Interviewer: The target is the KEOPS complex Pcc1-like subunit from Methanobacteriaceae, possibly one domain of it.
Target sequence: MKTLKKPLREVETQLEIEFDSEKEAEIVFSAIHPEISDSPSERTITEINCENKTLTIDIKAQDSASMRAAINSYLRWVILSQQVLELNK
Starting binder sequence: MKNYKIKIEPSYPISLYFEIKLDGDGTATITYSVGNPPKEKTKKVKSKEEYLDLVLEEFDEMVEEAEKAA

The two are predicted to dock like this:
Amino acid sequence: MKTLKKPLREVETQLEIEFDSEKEAEIVFSAIHPEISDSPSERTITEINCENKTLTIDIKAQDSASMRAAINSYLRWVILSQQVLELNK
Amino acid sequence: MKNYKIKIEPSYPISLYFEIKLDGDGTATITYSVGNPPKEKTKKVKSKEEYLDLVLEEFDEMVEEAEKAA
């Protein structure tokens, strides 16, 4: 007997993050856009866009495990960028 | 005030949506919906790390439901 597990394939997710201002959204976008471009993943395709106060991250992943890792990574980058912005010196 | 809205819409019939509003004191209010039909829930968390944990926990549950349906 074998354990049958049918993982999801070709998973797509959109992360939509609304900031208090366009300036904040643009600053976070500028911080994370190069990190996404410089660290391509064989298992995910990511597009990032910023319009008005909203940062949109569109993720295509081969499976749910890759999607989970992508969500975790991108949200941590957003959190870090927000923390740097708050340390305004 | 800092507000985040995080929407996760996978390409299968179970949807997951999070709206996260960060307050100036480090707390957050999370409004999210899960399932089909979606049921909206609201939860207050005390840190930025807690909302990420919640998002990932709900994502894992959604994946389990979708994999069972497949």
The structures and the outcomes discussed here are all computed, the outcomes coming from a model's score of the interface, and none of it has been measured. Trial 1 combines V63L, A66M and E67D. How does it fare against the starting design, the first parent?

Designer: It comes out behind in the prediction, so the parent stays. All three positions lie on the binder's helix, near the target's Leu8 and Ser64. Val63 touches both; Leu63 gives up Leu8 and leans on Ser64 and Arg68 instead. Ala66 also sits against Leu8, while Met66 only grazes the target's Arg9. Asp67 gains a hydrogen bond to Ser64 but loses Glu67's contacts with Lys6, Pro7 and Leu8. The binder also settles differently on the target. Perhaps the longer side chains at 63 and 66 fit poorly beside Leu8, though the trial can't separate the three.

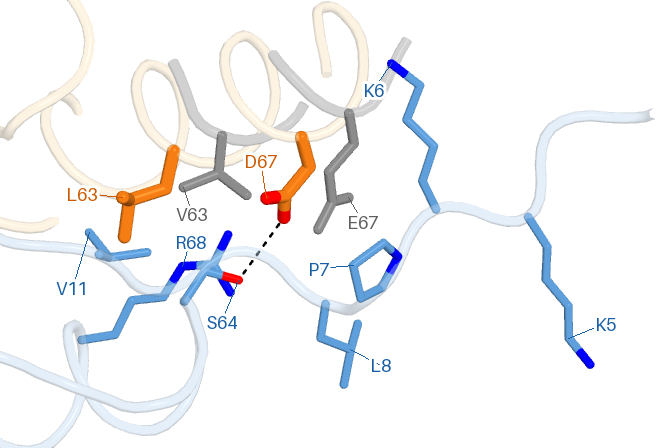
V63L and E67D beside the target's Leu8, Ser64 and Arg68, with old side chains in gray, new ones in orange and target residues in blue. The close-ups each come from a single predicted structure, whose polar contacts are dashed; the text counts only contacts that most of the models share.

Interviewer: Trial 2 has F18L, G24K, E49D and A70Q.

Designer: This one is a predicted gain, and it becomes the new parent. Residues 18 and 24 have no steady contact with the target before or after. On the helix, Asp49 brushes the target's Ile79 and Gln83. The clearest local change is at the binder's tail: Ala70 rests on the target's Lys6, and Gln70 keeps that contact while its side chain adds a hydrogen bond to Lys6's backbone. A polar side chain there may help, but four substitutions share the result.

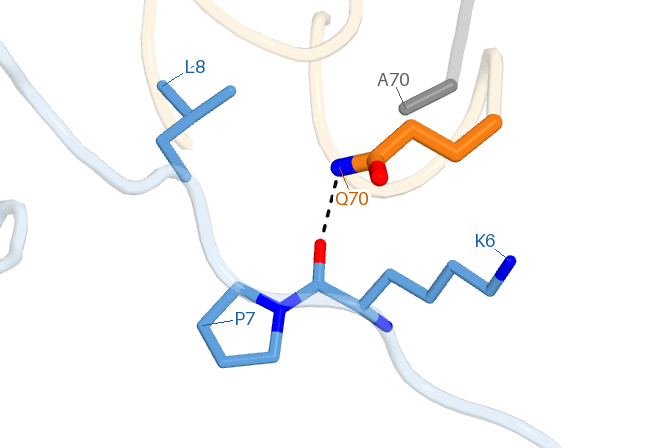
A70Q at the binder's tail, near the target's Lys6, Pro7 and Leu8.

Interviewer: In trial 3, the substitutions are Y12E, K43F, K48L and D49E.

Designer: Binding is predicted to be weaker, and the parent is kept. Leu48, on the helix, touches the target's Ile79 as Lys48 does, and adds Gln82. Glu49 forms a hydrogen bond to Gln83. Those look like improvements, but elsewhere Tyr12's backbone hydrogen bond with the target's Arg9 disappears in Glu12, and the binder's Tyr4 loses its contacts with Leu75 and Gln82. Position 43 touches nothing on the target. The losses may outweigh the gains, but no single substitution can be blamed.

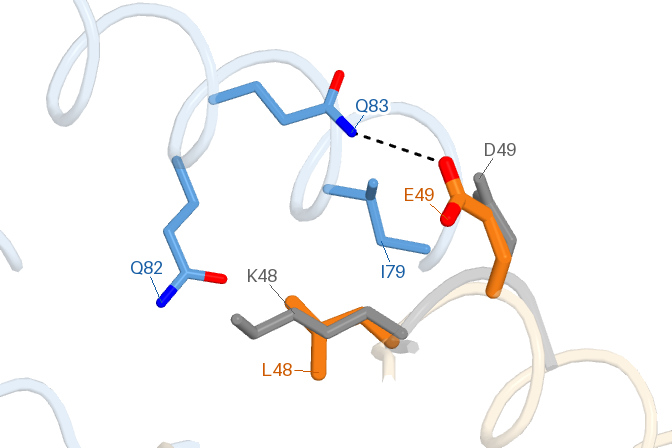
K48L and D49E on the binder's helix, facing the target's Ile79, Gln82 and Gln83.

Interviewer: Next, trial 4: I6L, V63T and E67L.

Designer: A predicted loss, so the parent is unchanged. Ile6 is on the binder's first strand, against the target's Leu15, and Leu6 reaches Ile17 and Leu75 as well. Leu67 likewise adds Leu8 to Glu67's contact with Pro7. Thr63 keeps Leu8 but drops Ser64; being more polar than valine, it may suit that greasy contact less. Nearby, Asn3 loses both its backbone and side-chain hydrogen bonds to the target's Glu18. Extra greasy contact is evidently no guarantee of a better score.

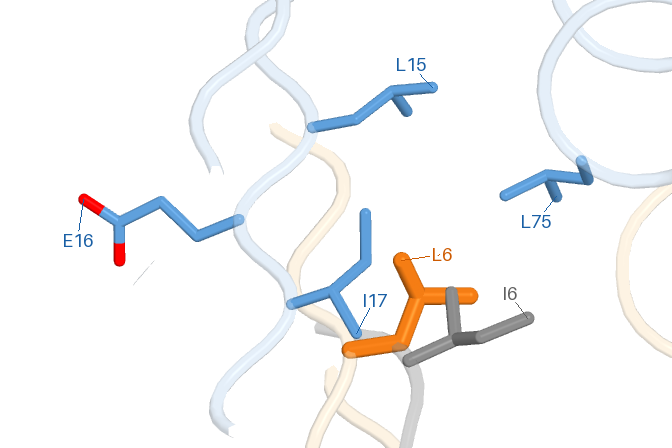
I6L near the target's Leu15, Ile17 and Leu75, with the old binder laid onto the new pose.

Interviewer: Trial 5 is N3M, K5S, K7Y and D60W.

Designer: The predicted loss is large, and the parent stands. Three of these positions are on the first strand, which pairs with a target strand. Met3, Ser5 and Tyr7 all lack steady target contacts, so the hydrogen bonds with Glu18, Glu16 and Gln14 go, along with Lys5's salt bridge to Glu16. On the helix, Trp60 lies over the target's Met67, Arg68 and Ile71, but it cannot replace the salt bridge from Asp60 to Arg68. Losing that negative charge is a likely cost, mixed here with a changed pose and the strand's losses.

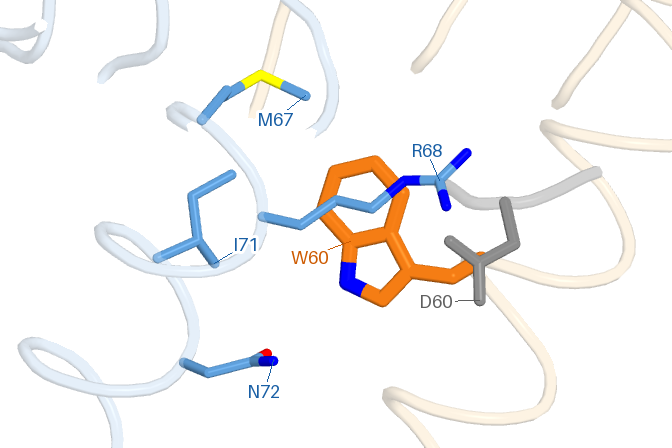
D60W over the target's Met67, Arg68 and Ile71.

Interviewer: Trial 6 brings K48Y, L56Y and V63I.

Designer: It falls far behind in the prediction, and the parent remains. Tyr48 holds the target's Ile79 and adds Gln83. Leu56, mid-helix, touches Arg68 and Asn72, whereas Tyr56 keeps only Asn72. Ile63 holds Leu8 but loses Ser64. The binder's Ala66 also loses Leu8, and Tyr4 loses Leu75. Tyrosine may simply be too bulky for leucine's place at 56, though the effects are not isolated.

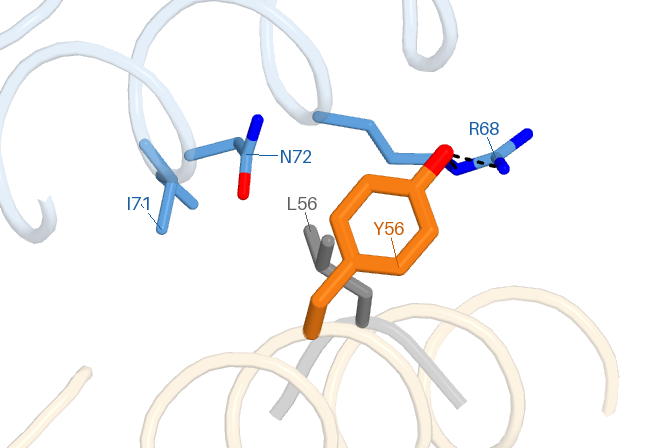
L56Y beside the target's Arg68, Ile71 and Asn72.

Interviewer: What about trial 7, with K7E, F59L and V63I?

Designer: It is predicted to bind more weakly, leaving the parent in place. Glu7 keeps Lys7's backbone hydrogen bond with the target's Gln14. Phe59 is the bigger change: its ring spans Ser64, Met67, Arg68 and Ile71 on the target's helix, while Leu59 touches only Ile71. A smaller side chain without a ring probably covers less of that surface. Ile63 this time keeps Ser64 and loses Leu8, and Lys5's salt bridge with Glu16 goes too.

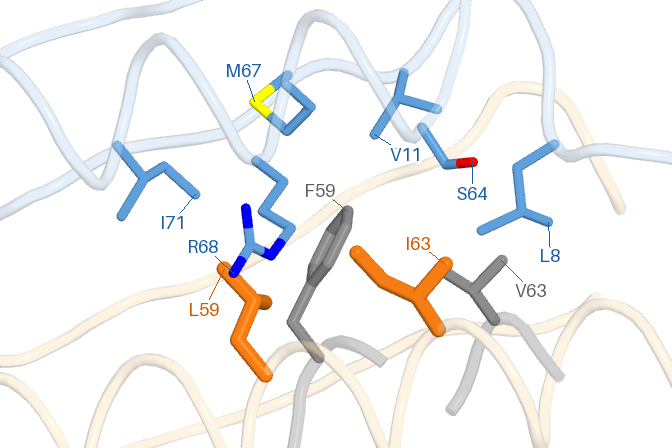
F59L and V63I near the target's Leu8, Ser64, Met67, Arg68 and Ile71.

Interviewer: Trial 8 makes Y4M, V55M and L56E.

Designer: This is predicted to diminish binding by a wide margin, so it is not carried forward. Tyr4, on the first strand, touches the target's Ile17, Leu75, Val78, Ile79 and Gln82, with a hydrogen bond to Gln82. Met4 keeps only Leu75. Met55 sits more firmly on Leu75 than Val55 does, but Glu56 merely skims Arg68, Asn72 and Arg76. Losing the aromatic ring at 4 is one plausible cost; the charged residue at 56 may be another.

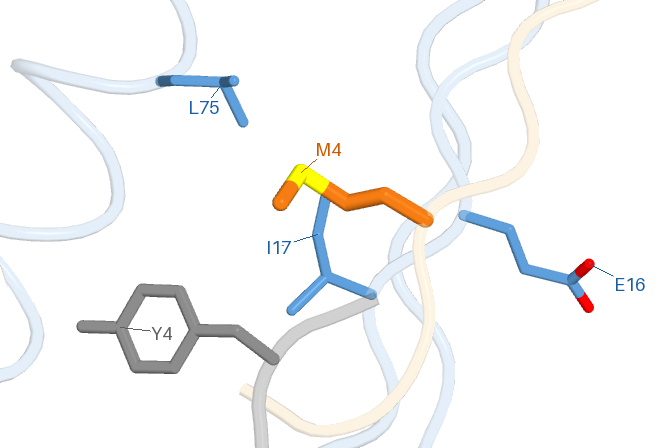
Y4M near the target's Ile17 and Leu75, with the old binder laid onto the new pose.

Interviewer: And trial 9: K5R, D49K and F59Q?

Designer: Far weaker binding is predicted, and the parent holds. Arg5 keeps a positive charge, but its backbone pairing moves from the target's Glu16 to Ile17 and Glu18, and its salt bridge moves to Glu18. Asn3 loses its hydrogen bonds to Glu18. On the helix, Lys49 has no steady contact, and Gln59 retains only Ile71 of Phe59's four neighbors. A polar side chain is likely a poor substitute for the ring at 59, but the shifted strand may matter just as much.

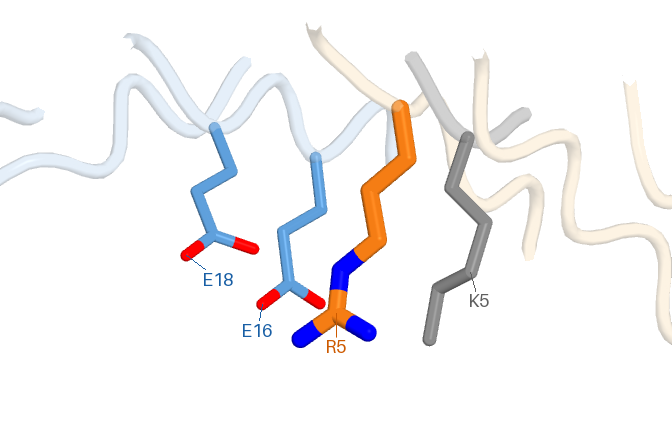
K5R between the target's Glu16 and Glu18.

Interviewer: Trial 10 consists of Y4I, F59L and Q70E.

Designer: It comes out behind, and the parent carries on. Ile4 keeps the target's Ile17 but not Leu75, Val78, Ile79 or Gln82. Leu59 keeps only Arg68. At the tail, Glu70 loses Gln70's contact with Lys6 and the hydrogen bond to its backbone. Met1 picks up Ile17 and Phe19, which does not rescue the score. Two aromatic rings are lost at once, a reasonable but unproven explanation.

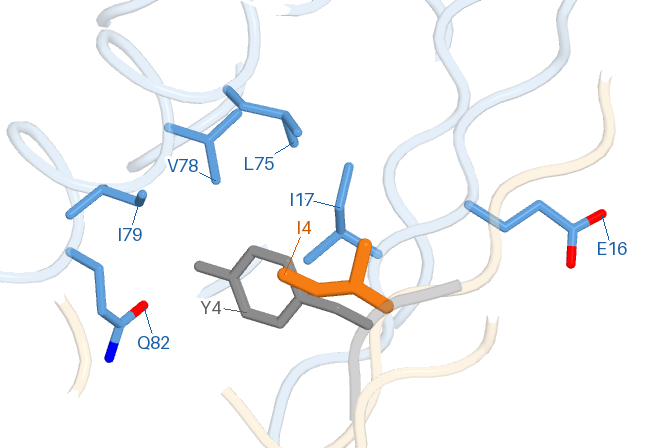
Y4I near the target's Ile17, Leu75, Val78, Ile79 and Gln82.

Interviewer: In trial 11 we have S11N, P13M, F59L and A66Y.

Designer: Another predicted loss; the parent does not change. In the loop after the first strand, Asn11 loses Ser11's backbone hydrogen bond with the target's Glu10, and Met13 loses a light touch on Leu8. Leu59 is again reduced to Ile71. Tyr66 finds no steady contact, where Ala66 rests on Leu8. The binder's placement shifts as well. Tyrosine is much larger than alanine, which may be why 66 loses its contact, but the overall drop is shared.

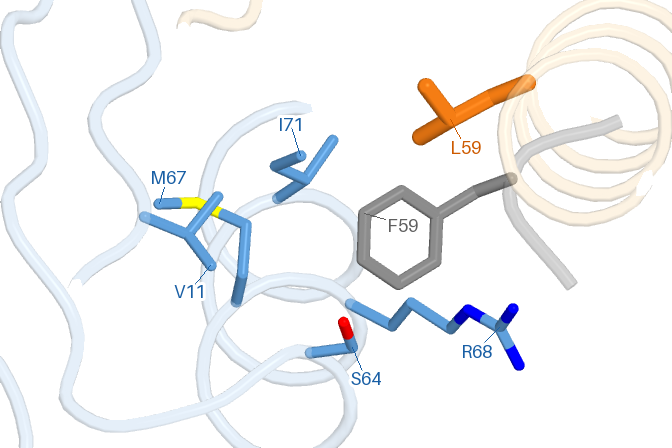
F59L near the target's Ser64, Met67, Arg68 and Ile71.

Interviewer: Trial 12 tests K2R, Y4P and E9Q, all on the first strand.

Designer: The prediction is for weaker binding, and the parent is retained. Lys2 has salt bridges with the target's Asp20 and Glu86, yet Arg2 has no steady contact despite the same charge. Pro4 loses everything Tyr4 touched, and Gln9 loses the backbone hydrogen bond with Glu12. The pose moves, and backbone bonds from Asn3 and Lys5 vanish too. Proline has no aromatic ring to cover the target's greasy patch, which probably contributes.

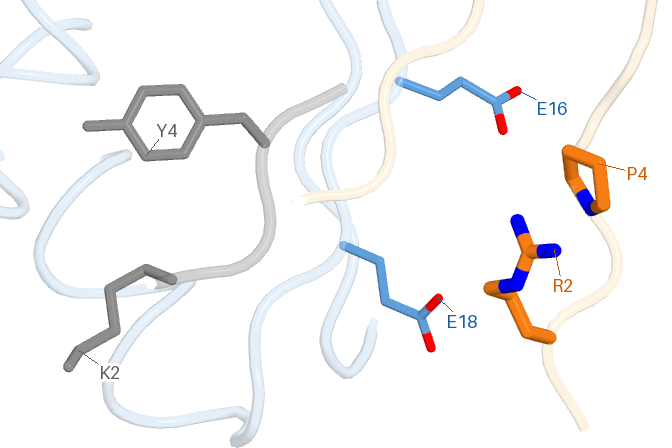
Y4P and K2R near the target's Glu16 and Glu18, with the old binder laid onto the new pose.

Interviewer: Trial 13 is Y4F, I14D and S15H.

Designer: It is predicted to bind more tightly and becomes the new parent. Phe4 keeps the target's Ile17, Leu75 and Val78, while giving up Ile79 and Gln82, including the hydrogen bond to Gln82. Residues 14 and 15, in a loop, have no steady target contact before or after. Ile8 gains Ile71, and Pro10 gains Leu8. Phenylalanine keeps the ring without tyrosine's polar group, which may suit these greasy neighbors, though the loop substitutions could also contribute.

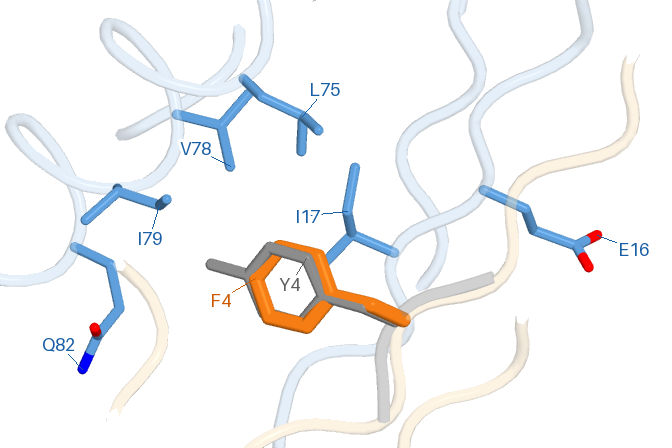
Y4F near the target's Ile17, Leu75, Val78, Ile79 and Gln82.

Interviewer: Trial 14 puts K5R, Y12L and L52Q on that parent.

Designer: It falls far behind in the prediction, so the parent stays. Arg5 only skims the target's strand, without Lys5's backbone hydrogen bond to Glu16. Leu12 trades Lys6 for Leu8. On the helix, Gln52 still covers Leu75 and Arg76 and even adds hydrogen bonds to Asn72. Those don't offset the losses, which include Lys2's salt bridge with Asp20. A polar side chain against Leu75 may carry its own cost, but the strand's losses are mixed in.

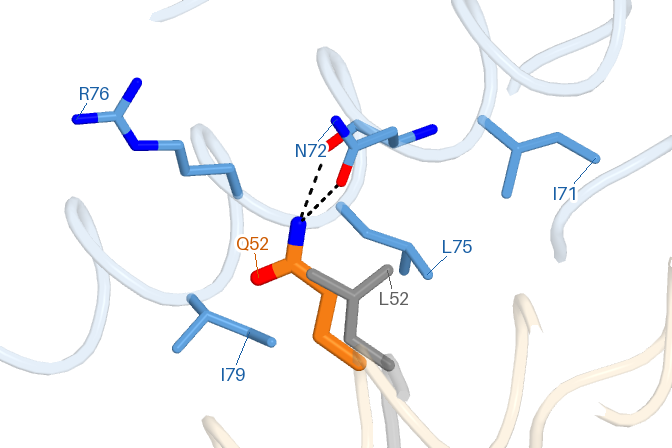
L52Q beside the target's Asn72, Leu75 and Arg76.

Interviewer: Trial 15 has K2V, K7I and A66S.

Designer: It comes out about level, so the parent is kept. Val2 swaps the salt bridge with the target's Asp20 for contacts with Ile17, Glu18, Phe19 and Gln82. Ile7 keeps the backbone hydrogen bond with Gln14, and Ser66, still small, stays on Leu8. Greasy contact at 2 may roughly compensate for the lost charge pairing.

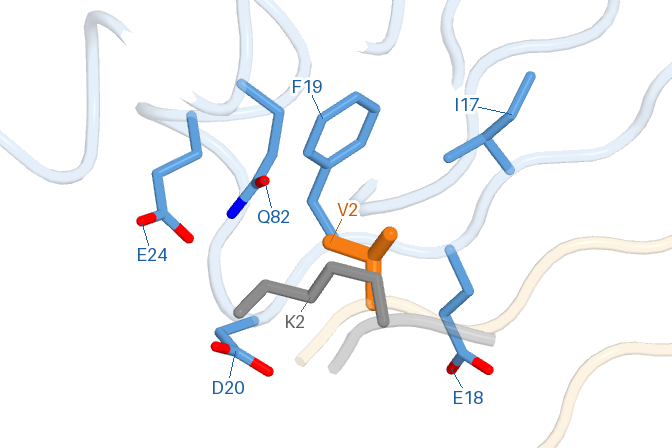
K2V near the target's Ile17, Glu18, Phe19, Asp20 and Gln82.

Interviewer: Trial 16 is K2E, I8G and D60N.

Designer: A large predicted loss, and the parent is untouched. Glu2 has no steady target contact; its negative charge is ill suited to a spot where Lys2 pairs with Asp20. Gly8 loses Ile8's contacts with Thr13 and Ile71. Asn60 keeps a hydrogen bond to Arg68 but not the salt bridge. The pose shifts, and Asp14's new salt bridge with the target's Arg9 doesn't make up the difference.

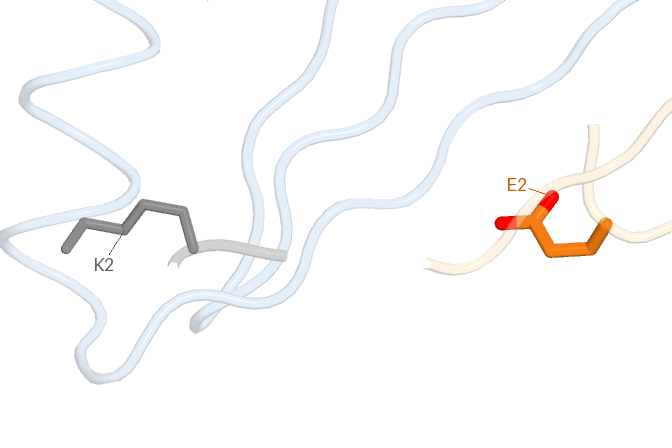
K2E with the old binder laid onto the new pose, where no target residue is close enough to be drawn.

Interviewer: Then trial 17: P10Q, K48N and L56G.

Designer: Predicted binding weakens, and the parent remains. Gln10, at the end of the first strand, exchanges Pro10's contact with the target's Leu8 for a hydrogen bond to Thr13. Asn48 keeps Ile79 but loses Gln82. Gly56 has no side chain to cover Arg68 and Asn72, a likely cost. The pose also shifts, and Phe4 loses Leu75.

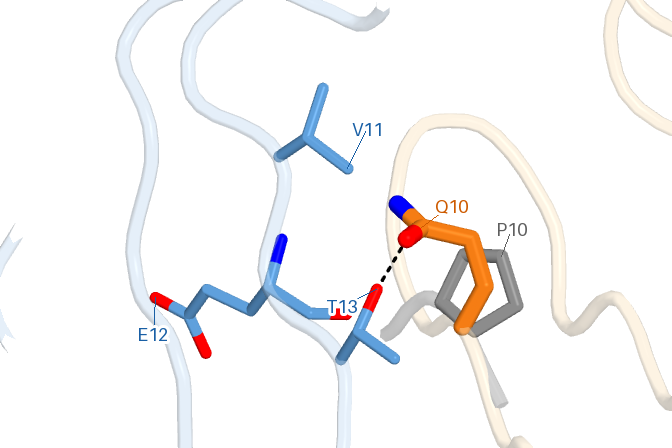
P10Q near the target's Val11, Glu12 and Thr13, with the old binder laid onto the new pose.

Interviewer: Trial 18 combines L16I, K21G and L22I.

Designer: It comes out ahead in the prediction and replaces the parent. All three are on the binder's second strand. Ile16 grazes the target's Leu8 just as Leu16 does, and the other two positions have no steady contact either way. Elsewhere, Met1 gains Ile17 and Gln82, while Lys2 trades its Asp20 salt bridge for a backbone hydrogen bond with Glu18. The contacts don't clearly explain the gain.

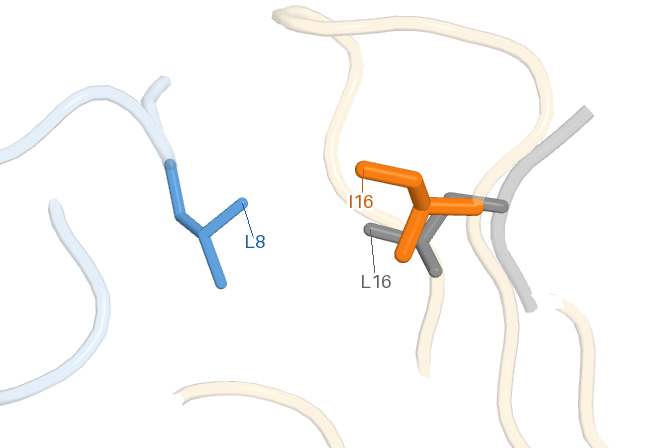
L16I near the target's Leu8.

Interviewer: Which design is the overall best?

Designer: The one from trial 18, with a large predicted gain over the start. It also carries the substitutions from trials 2 and 13.
Final binder sequence: MKNFKIKIEPSYPDHIYLEIGIDKDGTATITYSVGNPPKEKTKKVKSKDEYLDLVLEEFDEMVEEAEKAQ

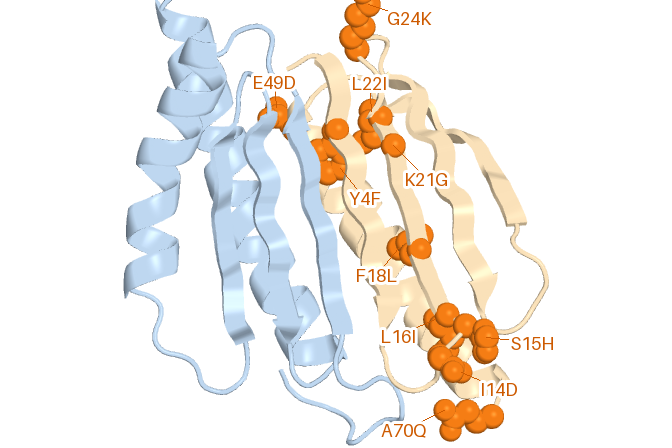
The whole final complex, with the target in pale blue, the binder in pale orange and side chains that differ from the start shown as orange spheres.

Interviewer: So what does this target want from a binder?

Designer: The predictions favor two surfaces working together. The first strand, residues 2 to 9, pairs by backbone hydrogen bonds with the target's strand from Glu12 to Glu18. Position 4 favors an aromatic: Phe4 is in the best design, while methionine, isoleucine and proline all appear in losing trials. Lysine is the safer choice at 5, since serine and arginine both accompany large losses. Position 2 tolerates lysine or valine, but glutamate is best avoided. Position 7 looks more permissive, provided the backbone pairing survives.

The helix needs greasy side chains at 52, 55, 56 and 59 to cover the target's helix from Ser64 to Arg76. Leucine at 56 and phenylalanine at 59 outlast every replacement tried. Asp60 should keep its negative charge opposite the target's Arg68. Near Leu8, valine at 63 and a small residue at 66 are favored.

What to avoid is polar or undersized replacements in the greasy patches, bulk at 66, and anything that disturbs the strand pairing. Most of these lessons come from combined substitutions, so they are leanings rather than rules, and two of the three gains include changes far from any steady target contact.